# Fitting a minibinder to an LprI-like domain, swap by swap

A glutamine on one of the target's helices marks the meeting point of this binding site. A leucine, a tyrosine and a tryptophan from the starting binder all gather around it. The target is a lysozyme inhibitor LprI-like N-terminal domain-containing protein from Enterobacteriaceae, and the binder is a helical miniprotein of 72 residues. All structures and binding effects described here are computed, not measured.

Target sequence: MKRLPLYLLALLSAPALADNCEKATTQTDLNVCAAADYQQADTAMNASYKKVMDRASVAQRDLLKKAQSAWLNVRDADCAFVSSGANGGNVQPMIESQCLADKTRERAAFLESLTQCEEGDVSCPLPPAP

Starting binder: SIAILLAAKALEIIKNEPLSEQEWRNYSAYMRWVARQAAKKGPEKARKAQELLREYEKLFKEFLEKQKKKNQ

In silico complex, binder last:
Amino acid sequence: MKRLPLYLLALLSAPALADNCEKATTQTDLNVCAAADYQQADTAMNASYKKVMDRASVAQRDLLKKAQSAWLNVRDADCAFVSSGANGGNVQPMIESQCLADKTRERAAFLESLTQCEEGDVSCPLPPAP
Amino acid sequence: SIAILLAAKALEIIKNEPLSEQEWRNYSAYMRWVARQAAKKGPEKARKAQELLREYEKLFKEFLEKQKKKNQ
């Protein structure tokens, strides 16, 4: 049985993560907190993505896979660029993780909005939930 | 997002540690980035982030003035 402290932080709810990070006293602690926050955002995005994929037609799944793949590359590249100004510093991982978390939550919200399609709304592409 | 929390904790750390000028500039970039993101998320978060940025800039200005006196 593996014990992975970072996985325990990633399983915490947003209020519990904030409380644990309130006790941070070093830049390393802040980097760990930022990474855990990103992991929570990534988990939420993947959950929303699965919901959309489960409702999408075969053709729609192909389109969304391509869109998601392209978006992931842009996210990673943008956050590498945004954090590049912090050369040689232990601040760089915190900036990169926060950039990733913010962008990932925005994507999660977009994906989640696609699960809110009402029947007959042609501007919302997914069929109604089963 | 915990960006405001992390910015506040970073400010506490920099008050208690000697920093190089490059490290100050790295934290400056971070604090300004946080303020730009907070402005997108509503007036309360924008206000909190601006308060942290102003406190940071005051400390950085004090550092630069101290460095200028050492070079005289």

That glutamine is target Q98. The binder's first helix lies mainly along target residues A18 to D37, while its second mainly covers V82 to D102. Each round makes one or more swaps in the template, meaning the best design so far, and compares the result with it. Swaps always refer to the binder.

## Round 1: L5N/K9V/A10Y

Binder L5 rests on target A18, C21 and E22. Binder K9 hydrogen-bonds to the target backbone at E22 and A24 and lies against target L30, which binder A10 only grazes.

The variant ranks far worse and has no reliable pose. Losing leucine's greasy surface or lysine's hydrogen bonds could be responsible, as could crowding by tyrosine, but the effects cannot be separated.

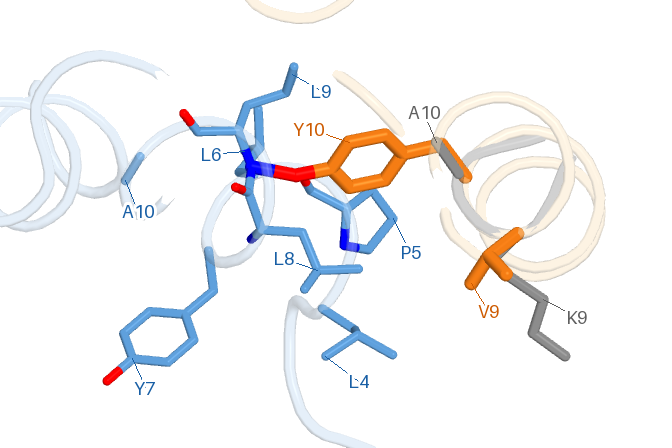
K9V and A10Y, with the old binder overlaid on the new pose, showing old side chains in gray, new ones in orange and target L4 to A10 in blue. Each close-up shows one of several predicted models, with close polar atoms joined by dashes; the discussion ignores those that don't recur across predictions.

## Round 2: Q22K

Binder Q22, on the second helix, has no lasting contact with the target. With lysine there, the design ranks about the same. The new side chain only brushes target loop residues N87 and G88, probably too lightly to matter.

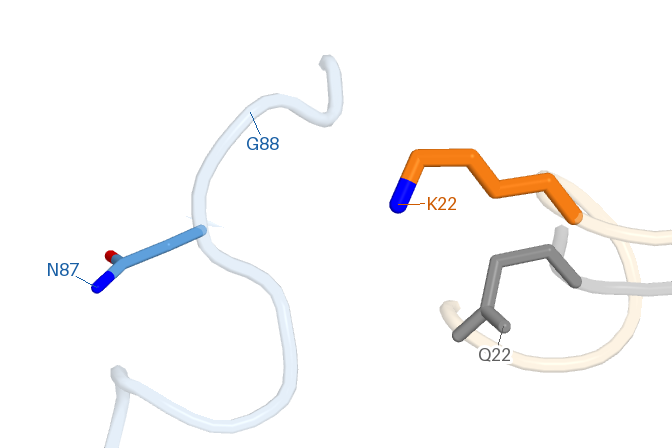
Q22K beside target N87 and G88.

## Round 3: K9W/I13Y/W33H

These swaps replace binder K9, with its bonds to the target backbone, and two packing residues. Binder I13 sits on target T25, T26 and L30, and binder W33 covers target V82, Q98 and C99.

The predicted loss is large, and the binder cannot be placed with confidence. Bulky rings may crowd the first helix while histidine offers the second less nonpolar surface, though no single swap can be blamed.

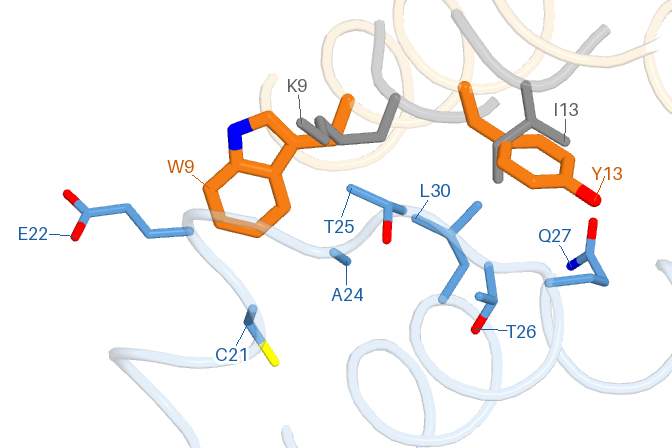
I13Y and K9W with target residues including E22, A24, T25, T26 and L30.

## Round 4: S1W

At the binder's N-terminus, S1 makes only glancing contact with target D102 and R105. Tryptophan leaves the ranking essentially unchanged. It gains a hydrogen bond to target D102, but a bond at a presumably mobile chain end may be worth little.

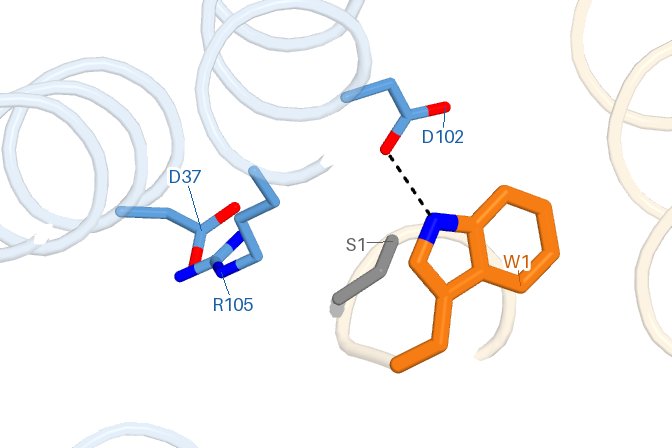
S1W near target D37, D102 and R105.

## Round 5: K41N

Binder K41, on the second helix, forms a salt bridge with target D102. The asparagine variant ranks about level with the template, although N41 has no steady partner on the target. The bridge seems dispensable, perhaps because water solvates these charges about as well as they satisfy each other.

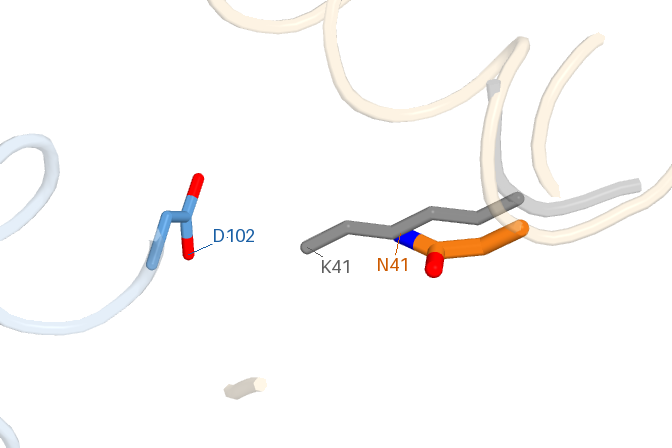
K41N and target D102.

## Round 6: L6Y/W33Y/K41N

Binder L6 nestles against target A34, M94 and Q98. On the binder's second helix, W33 covers target V82, Q98 and C99, and K41 pairs with target D102.

Together the swaps bring a predicted loss. Binder Y6 hydrogen-bonds to the backbone of target C33, and binder Y33 to target D102 and the backbone of Q98 and C99. The salt bridge goes, and binder L5 slips off target E22. Since K41N alone is neutral, suspicion falls on the tyrosines, without singling out either.

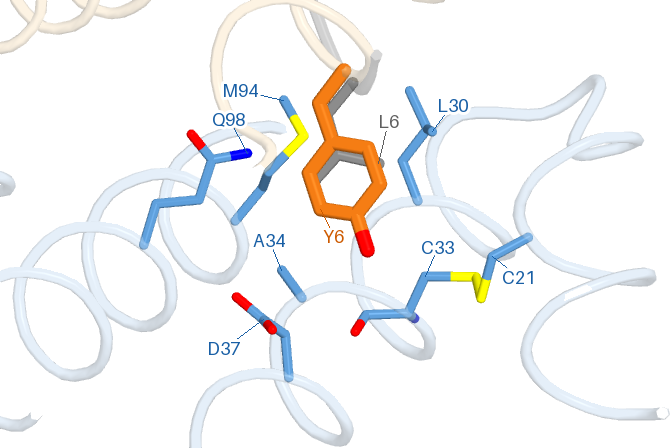
L6Y among target residues including L30, C33, A34, M94 and Q98.

## Round 7: K9Y

Binder K9, which bonds to the backbone of target E22 and A24 and leans on target L30, now changes alone. The design ranks far worse, with no trustworthy pose.

Lysine offers a slim, flexible stem for packing and an amine suited to backbone carbonyls, a combination that a rigid ring probably cannot copy. Its removal may also contribute to the losses in rounds 1 and 3.

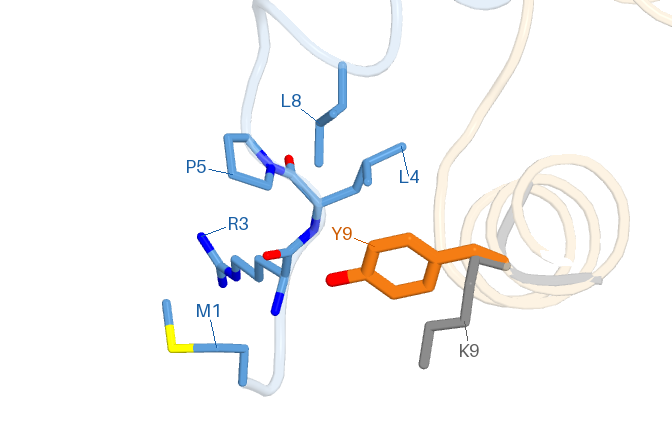
K9Y, with the old binder overlaid on the new pose, beside target M1, R3, L4, P5 and L8.

## Round 8: A38S

Binder A38 sits on the second helix without engaging the target. Serine brings a predicted gain, and this design becomes the template.

S38 makes no steady target contact either, and binder K9 loses its hydrogen bond to target A24. The contacts do not explain the improvement.

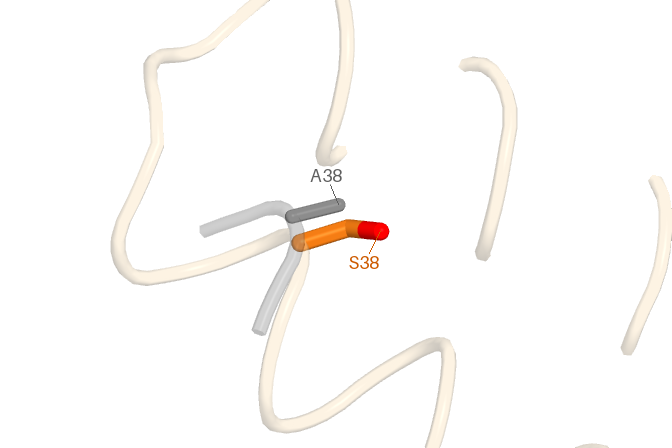
A38S, with no target residue close enough to draw.

## Round 9: E51A

Binder E51 belongs to the third helix and has no regular partner on the target. Trimming it to alanine makes no appreciable difference to the ranking, so the template keeps glutamate. A51 also stays off the interface, which likely explains the tolerance, although binder Y30 loses contact with target V91.

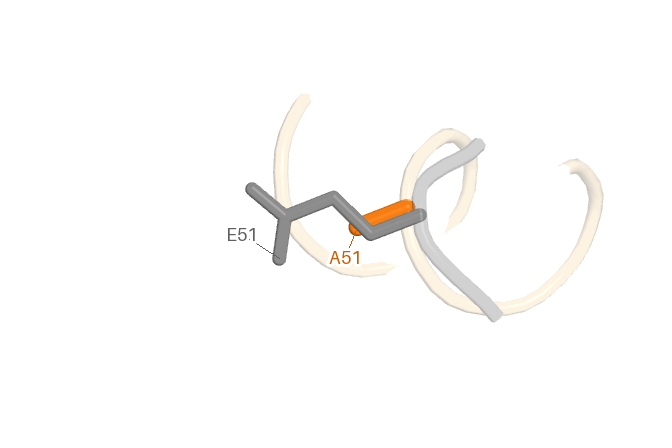
E51A, with no target residue near enough to show.

## Round 10: W33Y

In the current template, binder W33 lies across target V82, I95, Q98 and C99. Tyrosine ranks better and is carried forward.

Y33 still covers target V82, Q98 and C99, and adds hydrogen bonds to target D102 and the backbone of Q98 and C99. Elsewhere, binder I2 picks up target C33, while binder L6 loses target M94 and Q98. A compact six-membered ring may simply fit better, so the new bonds need not be the cause. The result also makes L6Y the likely problem in round 6.

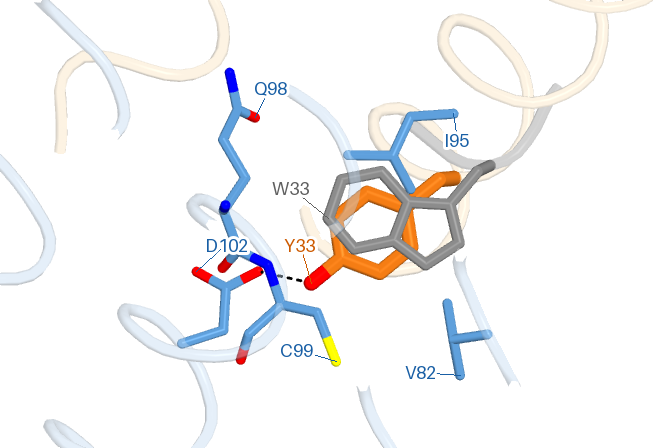
W33Y against target V82, I95, Q98, C99 and D102.

## Round 11: Q37K

Binder Q37, a helical turn from K41, just reaches target D102. Putting lysine there gives a predicted loss.

K37 comes into no firmer contact with target D102, and binder K41 loses its salt bridge. Binder K9 also stops packing against target E22, while binder L6 regains target M94 and Q98. Repulsion between the neighbouring lysines may unsettle the fit, since round 5 suggests that losing the bridge alone costs little.

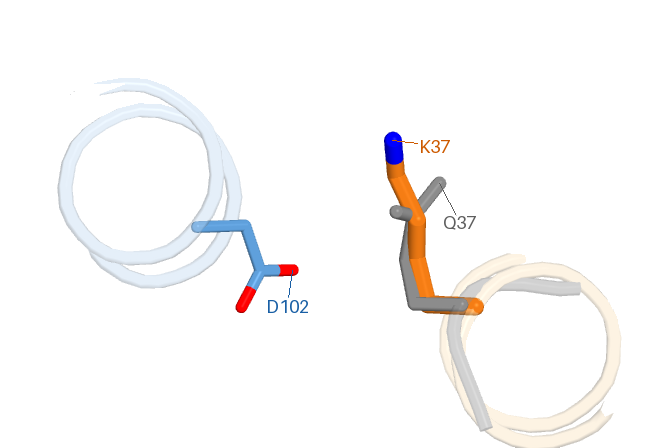
Q37K next to target D102.

## Round 12: L5N

Binder L5, on the first helix, now rests on target C21 and E22. The design ranks worse with asparagine, which only skims those residues. A shorter, polar side chain probably cannot replace the nonpolar cover that leucine gives this patch.

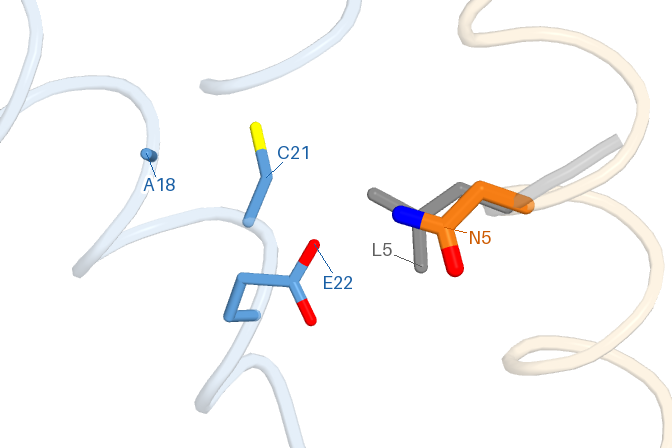
L5N with target A18, C21 and E22.

## Round 13: L6I

Binder L6 sits against target C33 and A34, and the swap exchanges it for its isomer. The result is a large predicted loss.

I6 touches target L30, C33, A34 and M94, while binder I2 loses target C33, so the contacts alone hardly explain the drop. Isoleucine branches closer to the backbone and may change how the helix seats. Together with round 6, this suggests a spot that is particular about shape.

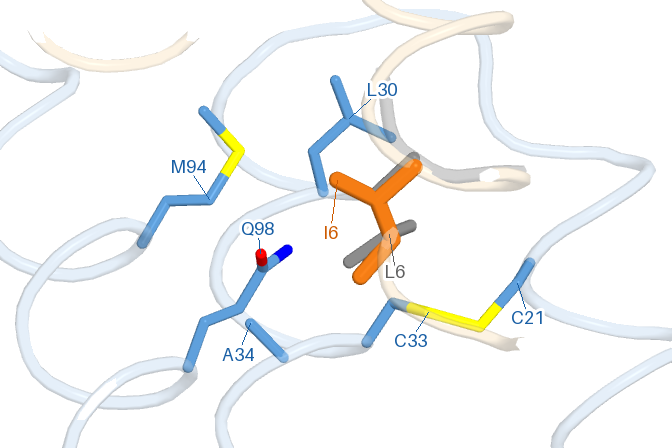
L6I surrounded by target C21, L30, C33, A34, M94 and Q98.

## Round 14: N26G

Binder N26, on the second helix, leans on target A86 and V91. Removing its side chain produces a predicted gain, and G26 joins the template.

Glycine only grazes target A86, V91 and I95. However, binder Q22 now hydrogen-bonds to the backbone of target G88 and lies against target G89. Glycine usually destabilizes a helix, but here the room it frees may let the binder settle closer to this glycine-rich loop.

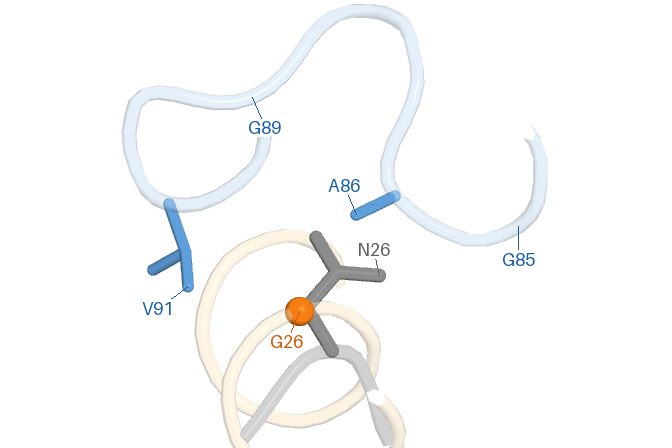
N26G facing target G85, A86, G89 and V91.

## Round 15: Q22K

The swap from round 2 returns in a new setting, with binder Q22 now lying on target G88 and G89. Again the ranking holds about steady, and glutamine stays. Lysine keeps both the packing and the hydrogen bond to the backbone of target G88, suggesting that either long donor can serve.

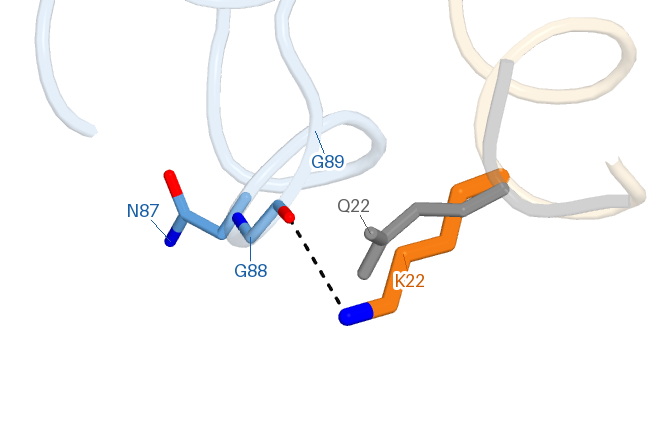
Q22K alongside target N87, G88 and G89.

## Round 16: S28D/A29V/R54E

Binder A29 lightly touches target I95. Neither binder S28, beside it, nor R54, on the third helix, has a steady target contact. The combination ranks better, and all three swaps enter the template.

V29 packs against target G85 and I95, while binder D28 and E54 stay off the interface. The backbone of binder A3 gains a hydrogen bond to target Q98, binder L6 reaches target L30, and binder I2 loses target C33. Valine plausibly fills a nonpolar gap, but the charge changes could also contribute.

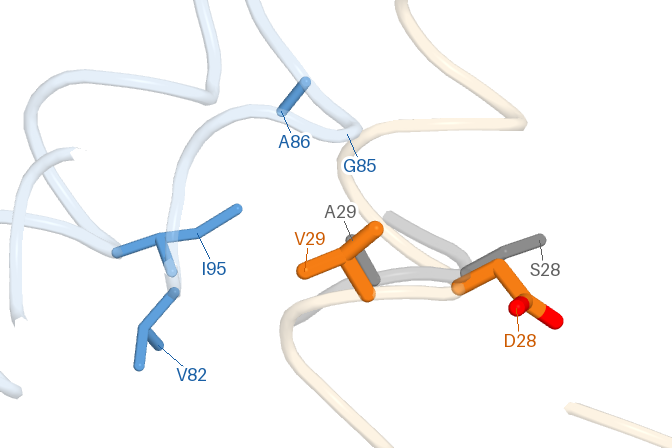
A29V and S28D with target V82, G85, A86 and I95.

## Round 17: Y33F

Binder Y33 covers target V82, Q98 and C99 and hydrogen-bonds to target D102 and the Q98 backbone. Phenylalanine, which lacks the hydroxyl, ranks about the same, so the template retains tyrosine.

F33 keeps the packing without those bonds, and binder Q37 now touches and hydrogen-bonds to target D102. The ring's fit probably matters more than the hydroxyl, though Q37 may partly compensate.

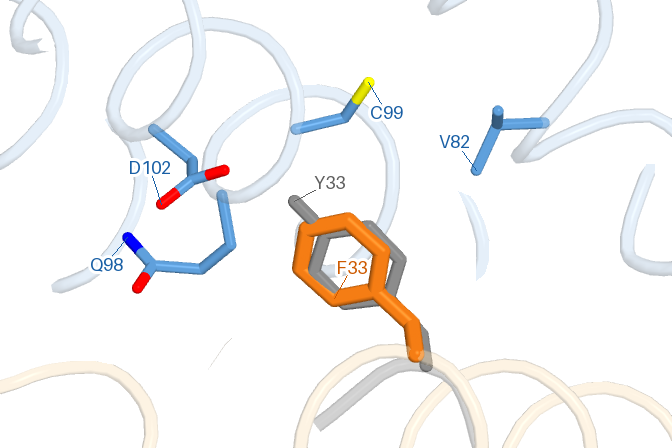
Y33F against target V82, Q98, C99 and D102.

## The final design

The best design comes from round 16 and carries N26G/S28D/A29V/W33Y/A38S/R54E. It ranks far better than the start, and its interface is predicted with confidence.

Final binder: SIAILLAAKALEIIKNEPLSEQEWRGYDVYMRYVARQSAKKGPEKARKAQELLEEYEKLFKEFLEKQKKKNQ

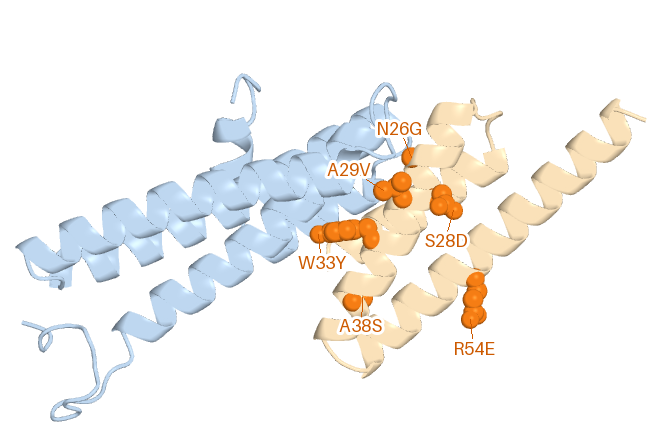
The final complex, with the target in pale blue, the binder in pale orange and side chains that differ from the start as orange spheres.

## What this target wants from a binder

On the binder's first helix, the predictions favor leucine at position 5 over target C21 and E22, leucine at 6 among target L30, C33, A34, M94 and Q98, and lysine at 9 reaching the backbone of target E22. Binder I2 and I13 extend this nonpolar face, although neither is tested alone.

On the second helix, they favor tyrosine or phenylalanine at 33, against target V82, Q98 and C99, and glycine at 26, beside the target's loop. Glutamine and lysine serve equally at 22. Valine at 29 appears to suit target G85 and I95, but its support comes only from a combined swap. Binder Y27 and Y30 add aromatic packing whose importance is untested, and S38 is favored for reasons the contacts do not reveal.

The predictions argue against asparagine at binder position 5, isoleucine and probably tyrosine at 6, replacing K9, and lysine at 37. Adding or removing a polar contact with target D102 can leave the ranking unchanged. What they appear to favor most is an undisturbed first helix, paired with a second whose side chains are sized to the target's surface.